Antibody variants against a YozE SAM-like domain

The target was the YozE SAM-like domain-containing protein from an Anaerolineales bacterium.

Target sequence (residues unprefixed below): MELTFKAWLLKQMERQDAIGKLAQIMTKLEPAYVPRRNNDEHKKWADIITRHGELVHVLAFNQAWREYQTAKEATSAAAPA

Starting Fv (heavy chain H: and light chain L:, each numbered sequentially): VH: QVQLVQSGAEVKKPGSSVKVSCKASGGTVRNFFISWVRQAPGQGLEWMGWIFPKYGFTNYAQKFQGRVIITADESSNTAYMELNSLKSEDTAVYYCAKINTGSLYDFSGDYRRYIDIWGQGTMVTVSS VL: DIVLTQTPLSLPVSLGDQASISCRSSQSLLTLTGNTYLHWYLQKPGQSPKLLIYKVSNRYSGVPDRFSGSGSGTDFTLKISRVEAEDLGVYFCSQFLSVLDQTFGAGTKLELK

The two are predicted to dock like this:
Amino acid sequence: MELTFKAWLLKQMERQDAIGKLAQIMTKLEPAYVPRRNNDEHKKWADIITRHGELVHVLAFNQAWREYQTAKEATSAAAPA
Amino acid sequence: QVQLVQSGAEVKKPGSSVKVSCKASGGTVRNFFISWVRQAPGQGLEWMGWIFPKYGFTNYAQKFQGRVIITADESSNTAYMELNSLKSEDTAVYYCAKINTGSLYDFSGDYRRYIDIWGQGTMVTVSS
Amino acid sequence: DIVLTQTPLSLPVSLGDQASISCRSSQSLLTLTGNTYLHWYLQKPGQSPKLLIYKVSNRYSGVPDRFSGSGSGTDFTLKISRVEAEDLGVYFCSQFLSVLDQTFGAGTKLELK
């Protein structure tokens, strides 16, 4: 199971910074707006956040995406025993 | 006090290009969210695009995609809008305008996104 | 594309009249944060537009309290309780729902009968 941006971001809900606020807004999205497939994940989430969020959330997305990529790399680098 | 002062009126031939300048004072253009809006004679307002230099963002209205280039030069504290392949229907007053975003660190829910300061406008006439 | 439809396009008045201008959006302008980025601008003859009302109902600094805005979702109204000569000009509604683009209504010209 590959770490998705949504799964990673939901774990950030209690943060006191802009990424925490972005996580909180994501819980308000109607299910129909949530991507069903993980292809083009960056573009799909960028489109959603620019359409439904505030400028502060758009700026937070850039940093959140970088942190997510680091976390995703860490989970991909872990070798199965 | 923030002010936006634009370059003077221009007369252009069809097929040419125009580059309108928008000099900022009372602040640094890098930190400004600048929108470009035009108004044909006797007509309404038409959004063309915007730039937010600090974050490297630009966006253009679909109608102008491929013909408009919006830039900023920090050394001269000036934003620019260039419109290429001019046609007679591009005859208009061109405005630069500053978008008020409020604090980008304020999460109180009182977010802002509206134009609060307009340049004086630049008349561009495209005549055959 | 979000389309804003203003009515009327021309509004003849006498000084002292009440005036009411409608702006209808092709889709809801409410964001997830509960904000509605519907704004009103006035352009007096020979001048740049100036902000009157932001986010539906908030008067910008220096705007007289005879101006009021209301509405929600897709239907919005600007009211002037007692028209003065300085209020004459063209009124535009504007939306900025997505951070990506803006649109304007076609304008309503407030003019003397």

Every structure and binding outcome described here was computed rather than measured.

Step 1. The replacements were H:R113Q + L:V99A + L:L100S. In CDR-H3, H:R113 had formed a salt bridge with E54; in CDR-L3, L:V99 had touched T50, L55 and V58, and L:L100 had rested on T50. Predicted affinity rose, and this variant became the parent sequence. The pose shifted, with H:Q113 hydrogen-bonding to the backbone of L55, L:A99 to that of G53 and L:S100 to that of T50. Smaller side chains probably let the loops reach the target's main chain.

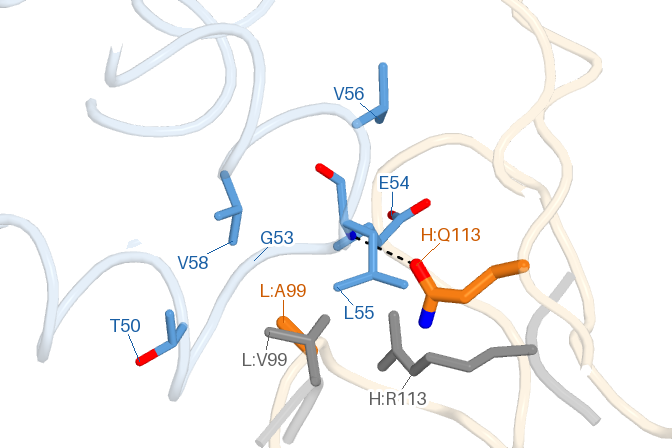
L:V99A and H:R113Q near T50, G53, E54 and L55, with old side chains gray, new ones orange and target residues blue. The close-ups each come from a single predicted structure, whose polar contacts are dashed; the description keeps to bonds found in a majority of the models.

Step 2. H:Y55S + H:Q113S + L:A99L changed the CDR-H2 tyrosine lying on L59 and N62, the glutamine bonded to L55 and the alanine bonded to G53. Modelled affinity was greatly reduced. Both serines hardly reached the target, and the backbone bond to G53 disappeared, suggesting lost packing combined with crowding by leucine.

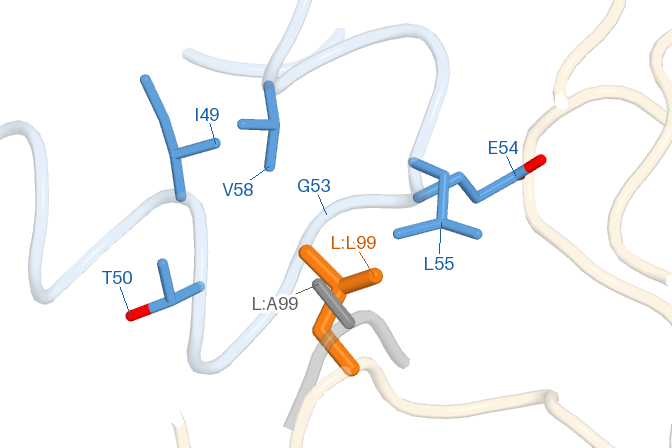
L:A99L beside T50, G53, E54 and L55.

Step 3. Next came L:L32M + L:T33I + L:F96L + L:L97V. In CDR-L1, L:L32 had contacted I25 and K28, and L:T33 had hydrogen-bonded to E54; in CDR-L3, L:F96 had contacted L55 and L:L97 had grazed E54. The prediction was for lower affinity. Packing largely survived, but isoleucine has no hydroxyl to offer E54, a plausible cost alongside lost backbone bonds to T50 and R51.

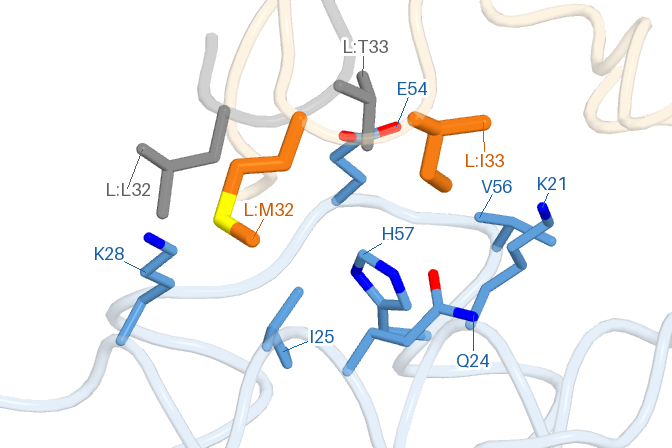
L:L32M and L:T33I among K21, I25, K28 and E54.

Step 4. H:W50N + H:I99V + L:T33S + L:S98G altered heavy-chain residues packed against L55, the threonine bonded to E54 and a serine bonded to the R51 backbone. The binder was predicted to hold on more loosely than the parent sequence. L:S33 kept the E54 bond, but the R51 bond vanished and both heavy-chain positions lost steady contact, probably leaving L55 less well buried.

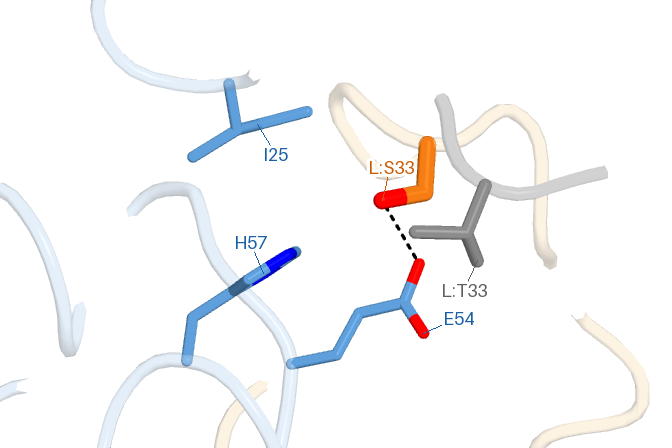
L:T33S near I25, E54 and H57.

Step 5. In H:Y55R + L:N35F + L:S98T, the original residues had respectively packed on L59 and N62, brushed E54 and bonded to R51. Relative to the parent sequence, computed affinity fell. H:R55 hydrogen-bonded to N62 but left L59 and approached R66, where repulsion may have hurt. L:T98 also lost the R51 bond.

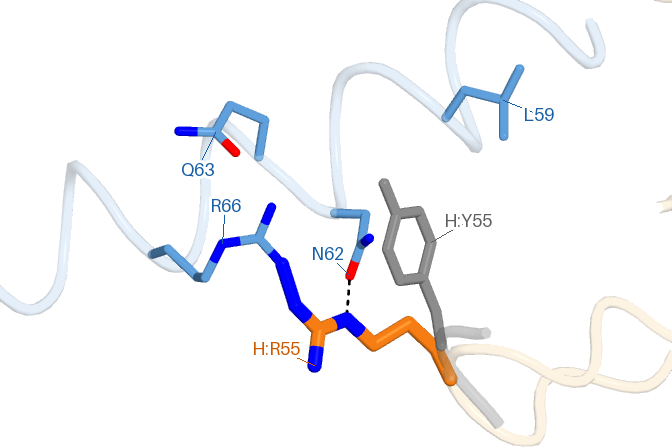
H:Y55R near L59, N62 and R66.

Step 6. H:D106S + L:T33S paired a CDR-H3 aspartate lacking steady contact with the threonine at E54. Expected affinity improved, and both replacements were carried forward. L:S33 hydrogen-bonded to H57 as well as E54, L:N35 bonded to E54, and the H:F107 backbone reached K21. This richer polar network may explain the gain, though H:S106, still without steady contact, could have helped indirectly.

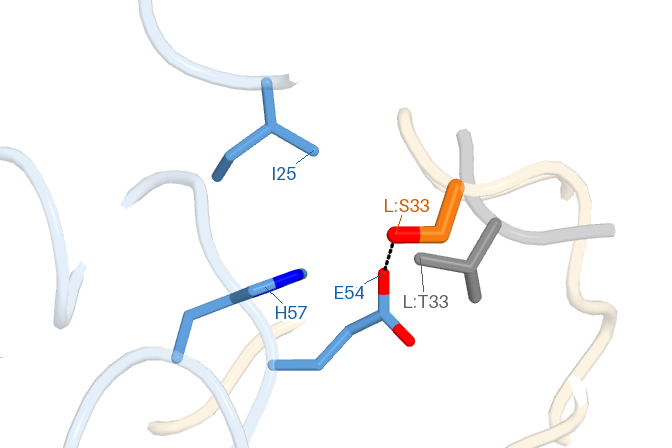
L:T33S with I25, E54 and H57.

Step 7. The set H:I99M + H:F107Y + L:S100L replaced residues touching L55, Q16 and K21, and T50, respectively. The models indicated lower affinity. Methionine preserved the L55 contact, but position H:107 lost its backbone bond to K21. L:L100 packed on R51 and lacked serine's side-chain bond to T50, so lost hydrogen bonding was a likely cause.

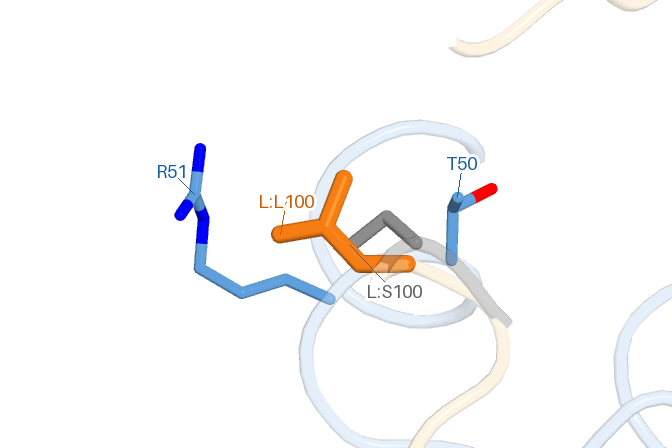
L:S100L beside T50 and R51.

Step 8. H:G109D + L:Y37I changed a CDR-H3 glycine skimming K21 and a CDR-L1 tyrosine that both packed against and hydrogen-bonded to E54. The predicted hold was looser than that of the parent sequence. H:D109 made a salt bridge with K21, but apparently this could not compensate for a short, nonpolar isoleucine that scarcely reached E54.

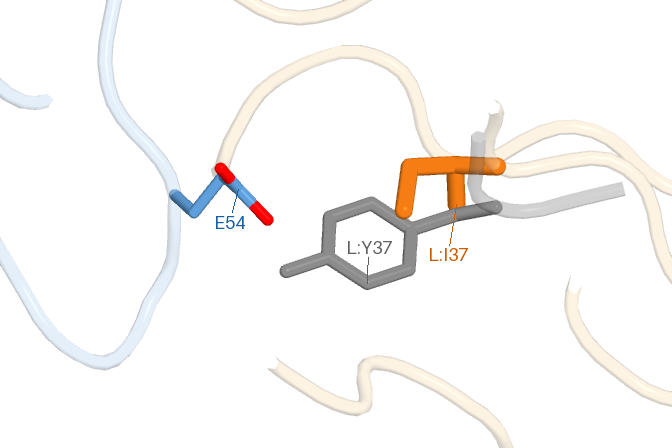
L:Y37I near E54.

Step 9. The replacements were H:F57H + H:L104I + L:S33R + L:S100H. H:F57 had lain on V58 and N62, H:L104 on V56 and L59, and the serines had bonded to E54 and H57, and to T50, respectively. Predicted affinity fell sharply. L:R33 lost both bonds and sat near the like charge of K21, while L:H100 kept only its backbone bond to T50. These changes probably outweighed a new bond between H:H57 and T50.

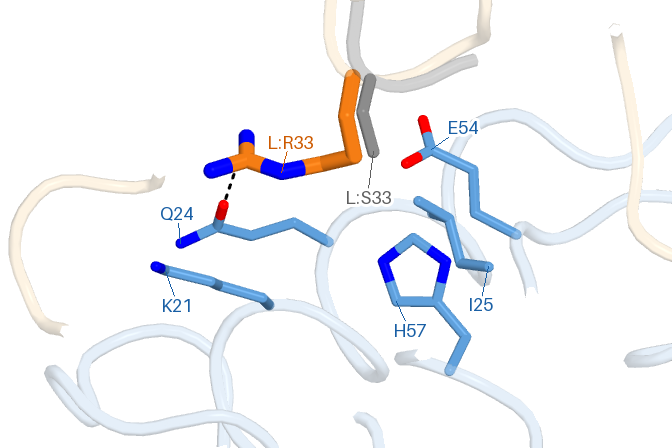
L:S33R near K21, E54 and H57.

Step 10. H:G109H + L:S33D + L:S98T + L:A99M altered the glycine near K21, the serine at E54 and H57, and the CDR-L3 pair bonded to the backbone of T50, R51 and G53. Computed affinity was much reduced. L:D33 formed a salt bridge with K21 but put negative charge beside E54, and the CDR-L3 pair lost its bonds to T50 and R51. Repulsion and excess bulk may both have contributed.

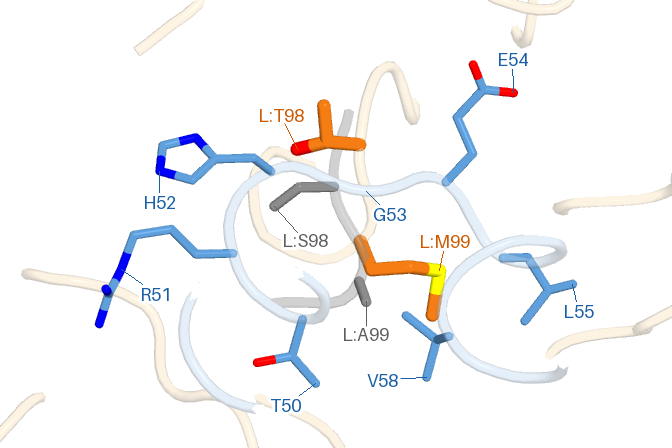
L:A99M and L:S98T along T50, R51, G53 and L55.

Step 11. Before H:F107L + L:L32S, the phenylalanine had touched Q16 and K21, and the leucine had packed against I25 and K28. The models pointed to far weaker binding. H:L107 stayed on Q16 but lost the K21 bond. L:S32 made only glancing contact, and neighbouring bonds to E54 and H57 disappeared, suggesting that leucine had helped anchor CDR-L1.

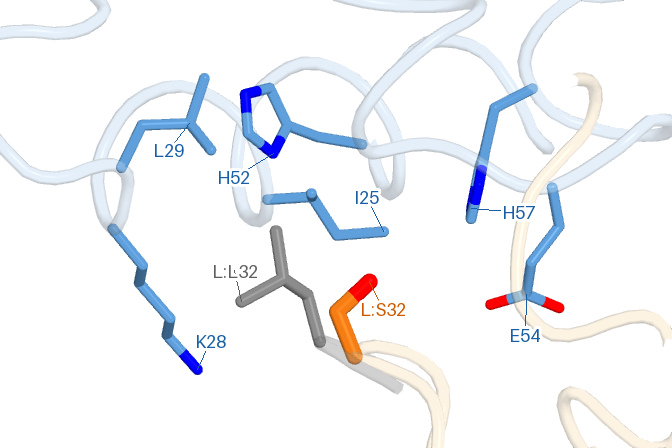
L:L32S near I25, K28 and E54.

Step 12. L:Y37D + L:F96Y replaced the tyrosine bonded to E54 and the phenylalanine on L55. The binder was expected to hold less tightly than the parent sequence. L:Y96 retained the L55 contact, so the likelier cause was L:D37, which exchanged a hydrogen-bond donor for a negative charge beside E54.

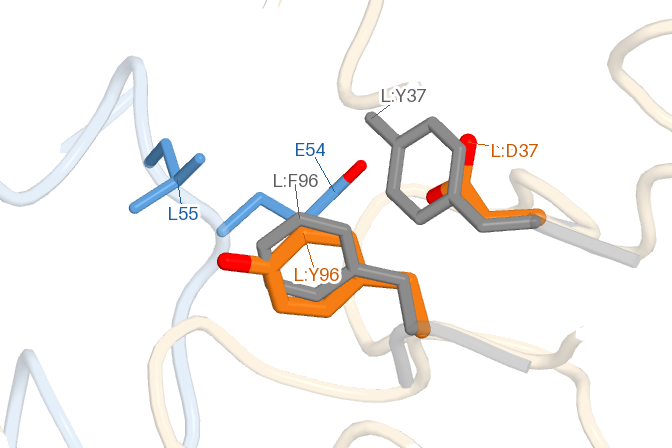
L:Y37D and L:F96Y near E54 and L55.

Step 13. In H:K54G + H:F57I + H:T101V + H:F107P, the CDR-H2 lysine had lacked steady contact, H:F57 had touched V58 and N62, H:T101 had touched L55, and H:F107 had met Q16 and K21. Predicted affinity rose, and the variant became the parent sequence. H:V101 covered both L55 and V56, H:P107 kept the K21 bond, and H:Y105 settled on Q16 and D17, although H:I57 only grazed V58. Better hydrophobic packing and a stiffer CDR-H3 were plausible reasons, but no replacement was tested alone.

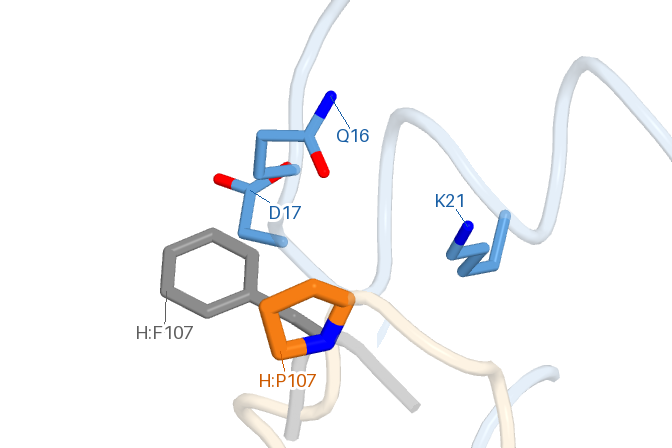
H:F107P near Q16, D17 and K21.

Step 14. H:G109D + H:Y111F + L:L97K + L:S100D changed the glycine near K21, a tyrosine on K21 and V56, a leucine brushing E54 and the serine at T50. Modelled affinity was essentially unchanged, and the parent sequence was kept. H:F111 preserved the packing and H:D109 again paired with K21, perhaps offsetting the side-chain bond to T50 that L:D100 gave up.

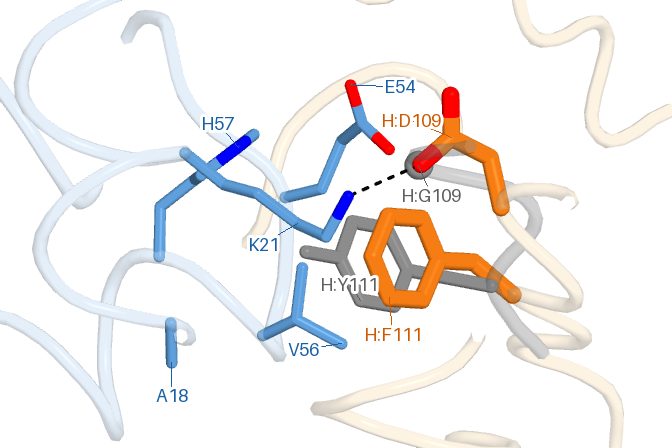
H:Y111F and H:G109D near K21 and V56.

Step 15. H:N59L + L:A99H replaced a CDR-H2 asparagine resting on T50 and the alanine fitted against T50, G53 and L55. The prediction was a large drop in affinity. H:L59 made no steady contact, and L:H99 lay on R51 without the G53 bond. As with leucine and methionine, the site seemed too tight for the larger residue.

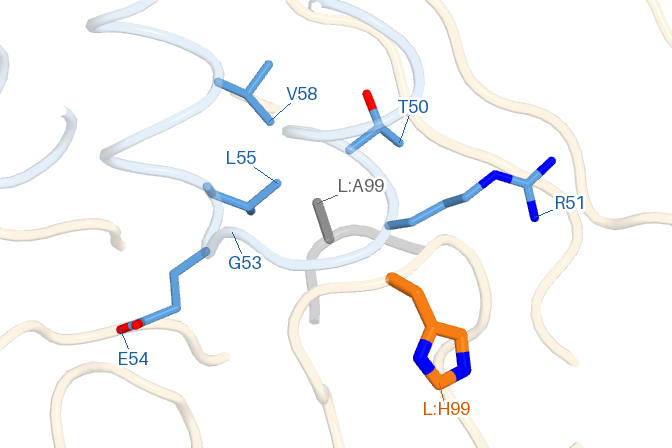
L:A99H near T50, R51, G53 and L55.

Step 16. H:N59H + H:Y111F + H:Q113M + L:S98G altered the contacts with T50, with K21 and V56, with E54 and L55, and with R51 and H52, respectively. The predicted hold was far looser than that of the parent sequence. No reliable binding arrangement emerged, so contacts could not explain the result.

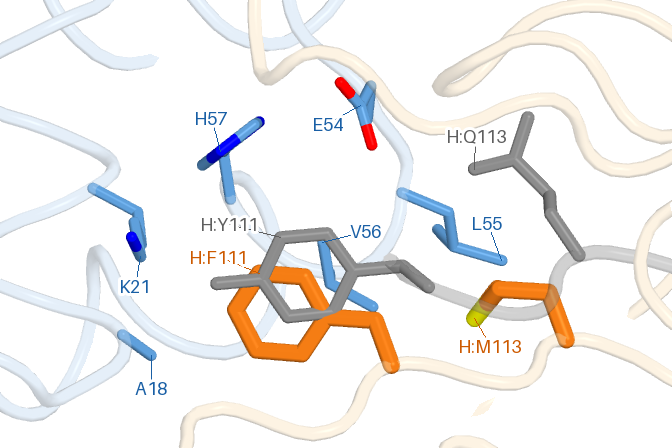
H:Y111F and H:Q113M with K21, E54, L55 and V56.

The best design came from step 13 and carried the replacements of steps 1, 6 and 13. Its interface was modelled with confidence, and its predicted affinity far exceeded that of the starting Fv.

Final sequence: VH: QVQLVQSGAEVKKPGSSVKVSCKASGGTVRNFFISWVRQAPGQGLEWMGWIFPGYGITNYAQKFQGRVIITADESSNTAYMELNSLKSEDTAVYYCAKINVGSLYSPSGDYRQYIDIWGQGTMVTVSS VL: DIVLTQTPLSLPVSLGDQASISCRSSQSLLTLSGNTYLHWYLQKPGQSPKLLIYKVSNRYSGVPDRFSGSGSGTDFTLKISRVEAEDLGVYFCSQFLSASDQTFGAGTKLELK

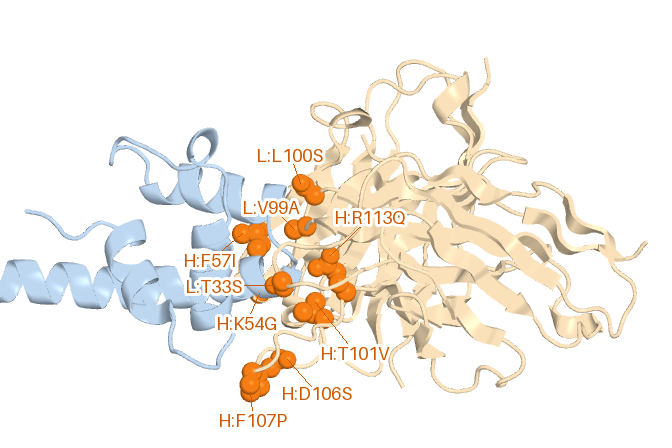
The final complex, with the target pale blue, the binder pale orange and side chains that differ from the start as orange spheres.

Although replacements always came in groups, the predictions favored a consistent chemistry. L55, V56 and L59 wanted hydrophobic cover from H:F33, H:W50, H:Y55, H:I99, H:V101, H:L104 and L:F96. E54 suited neutral hydrogen-bond donors at L:T31, L:S33, L:N35 and L:Y37, with the nonpolar L:L32 alongside on I25 and K28. The backbone from T50 to G53 was best met by small residues, L:S98, L:A99 and L:S100, while H:Q113 reached the backbone of L55.

The models argued against bulk at L:99, charge at L:33, shortening L:Y37 or L:L32, and positive charge near R66. Salt bridges to K21 never accompanied a predicted gain, so the predictions favored keeping close packing and neutral hydrogen bonds over adding charge pairs.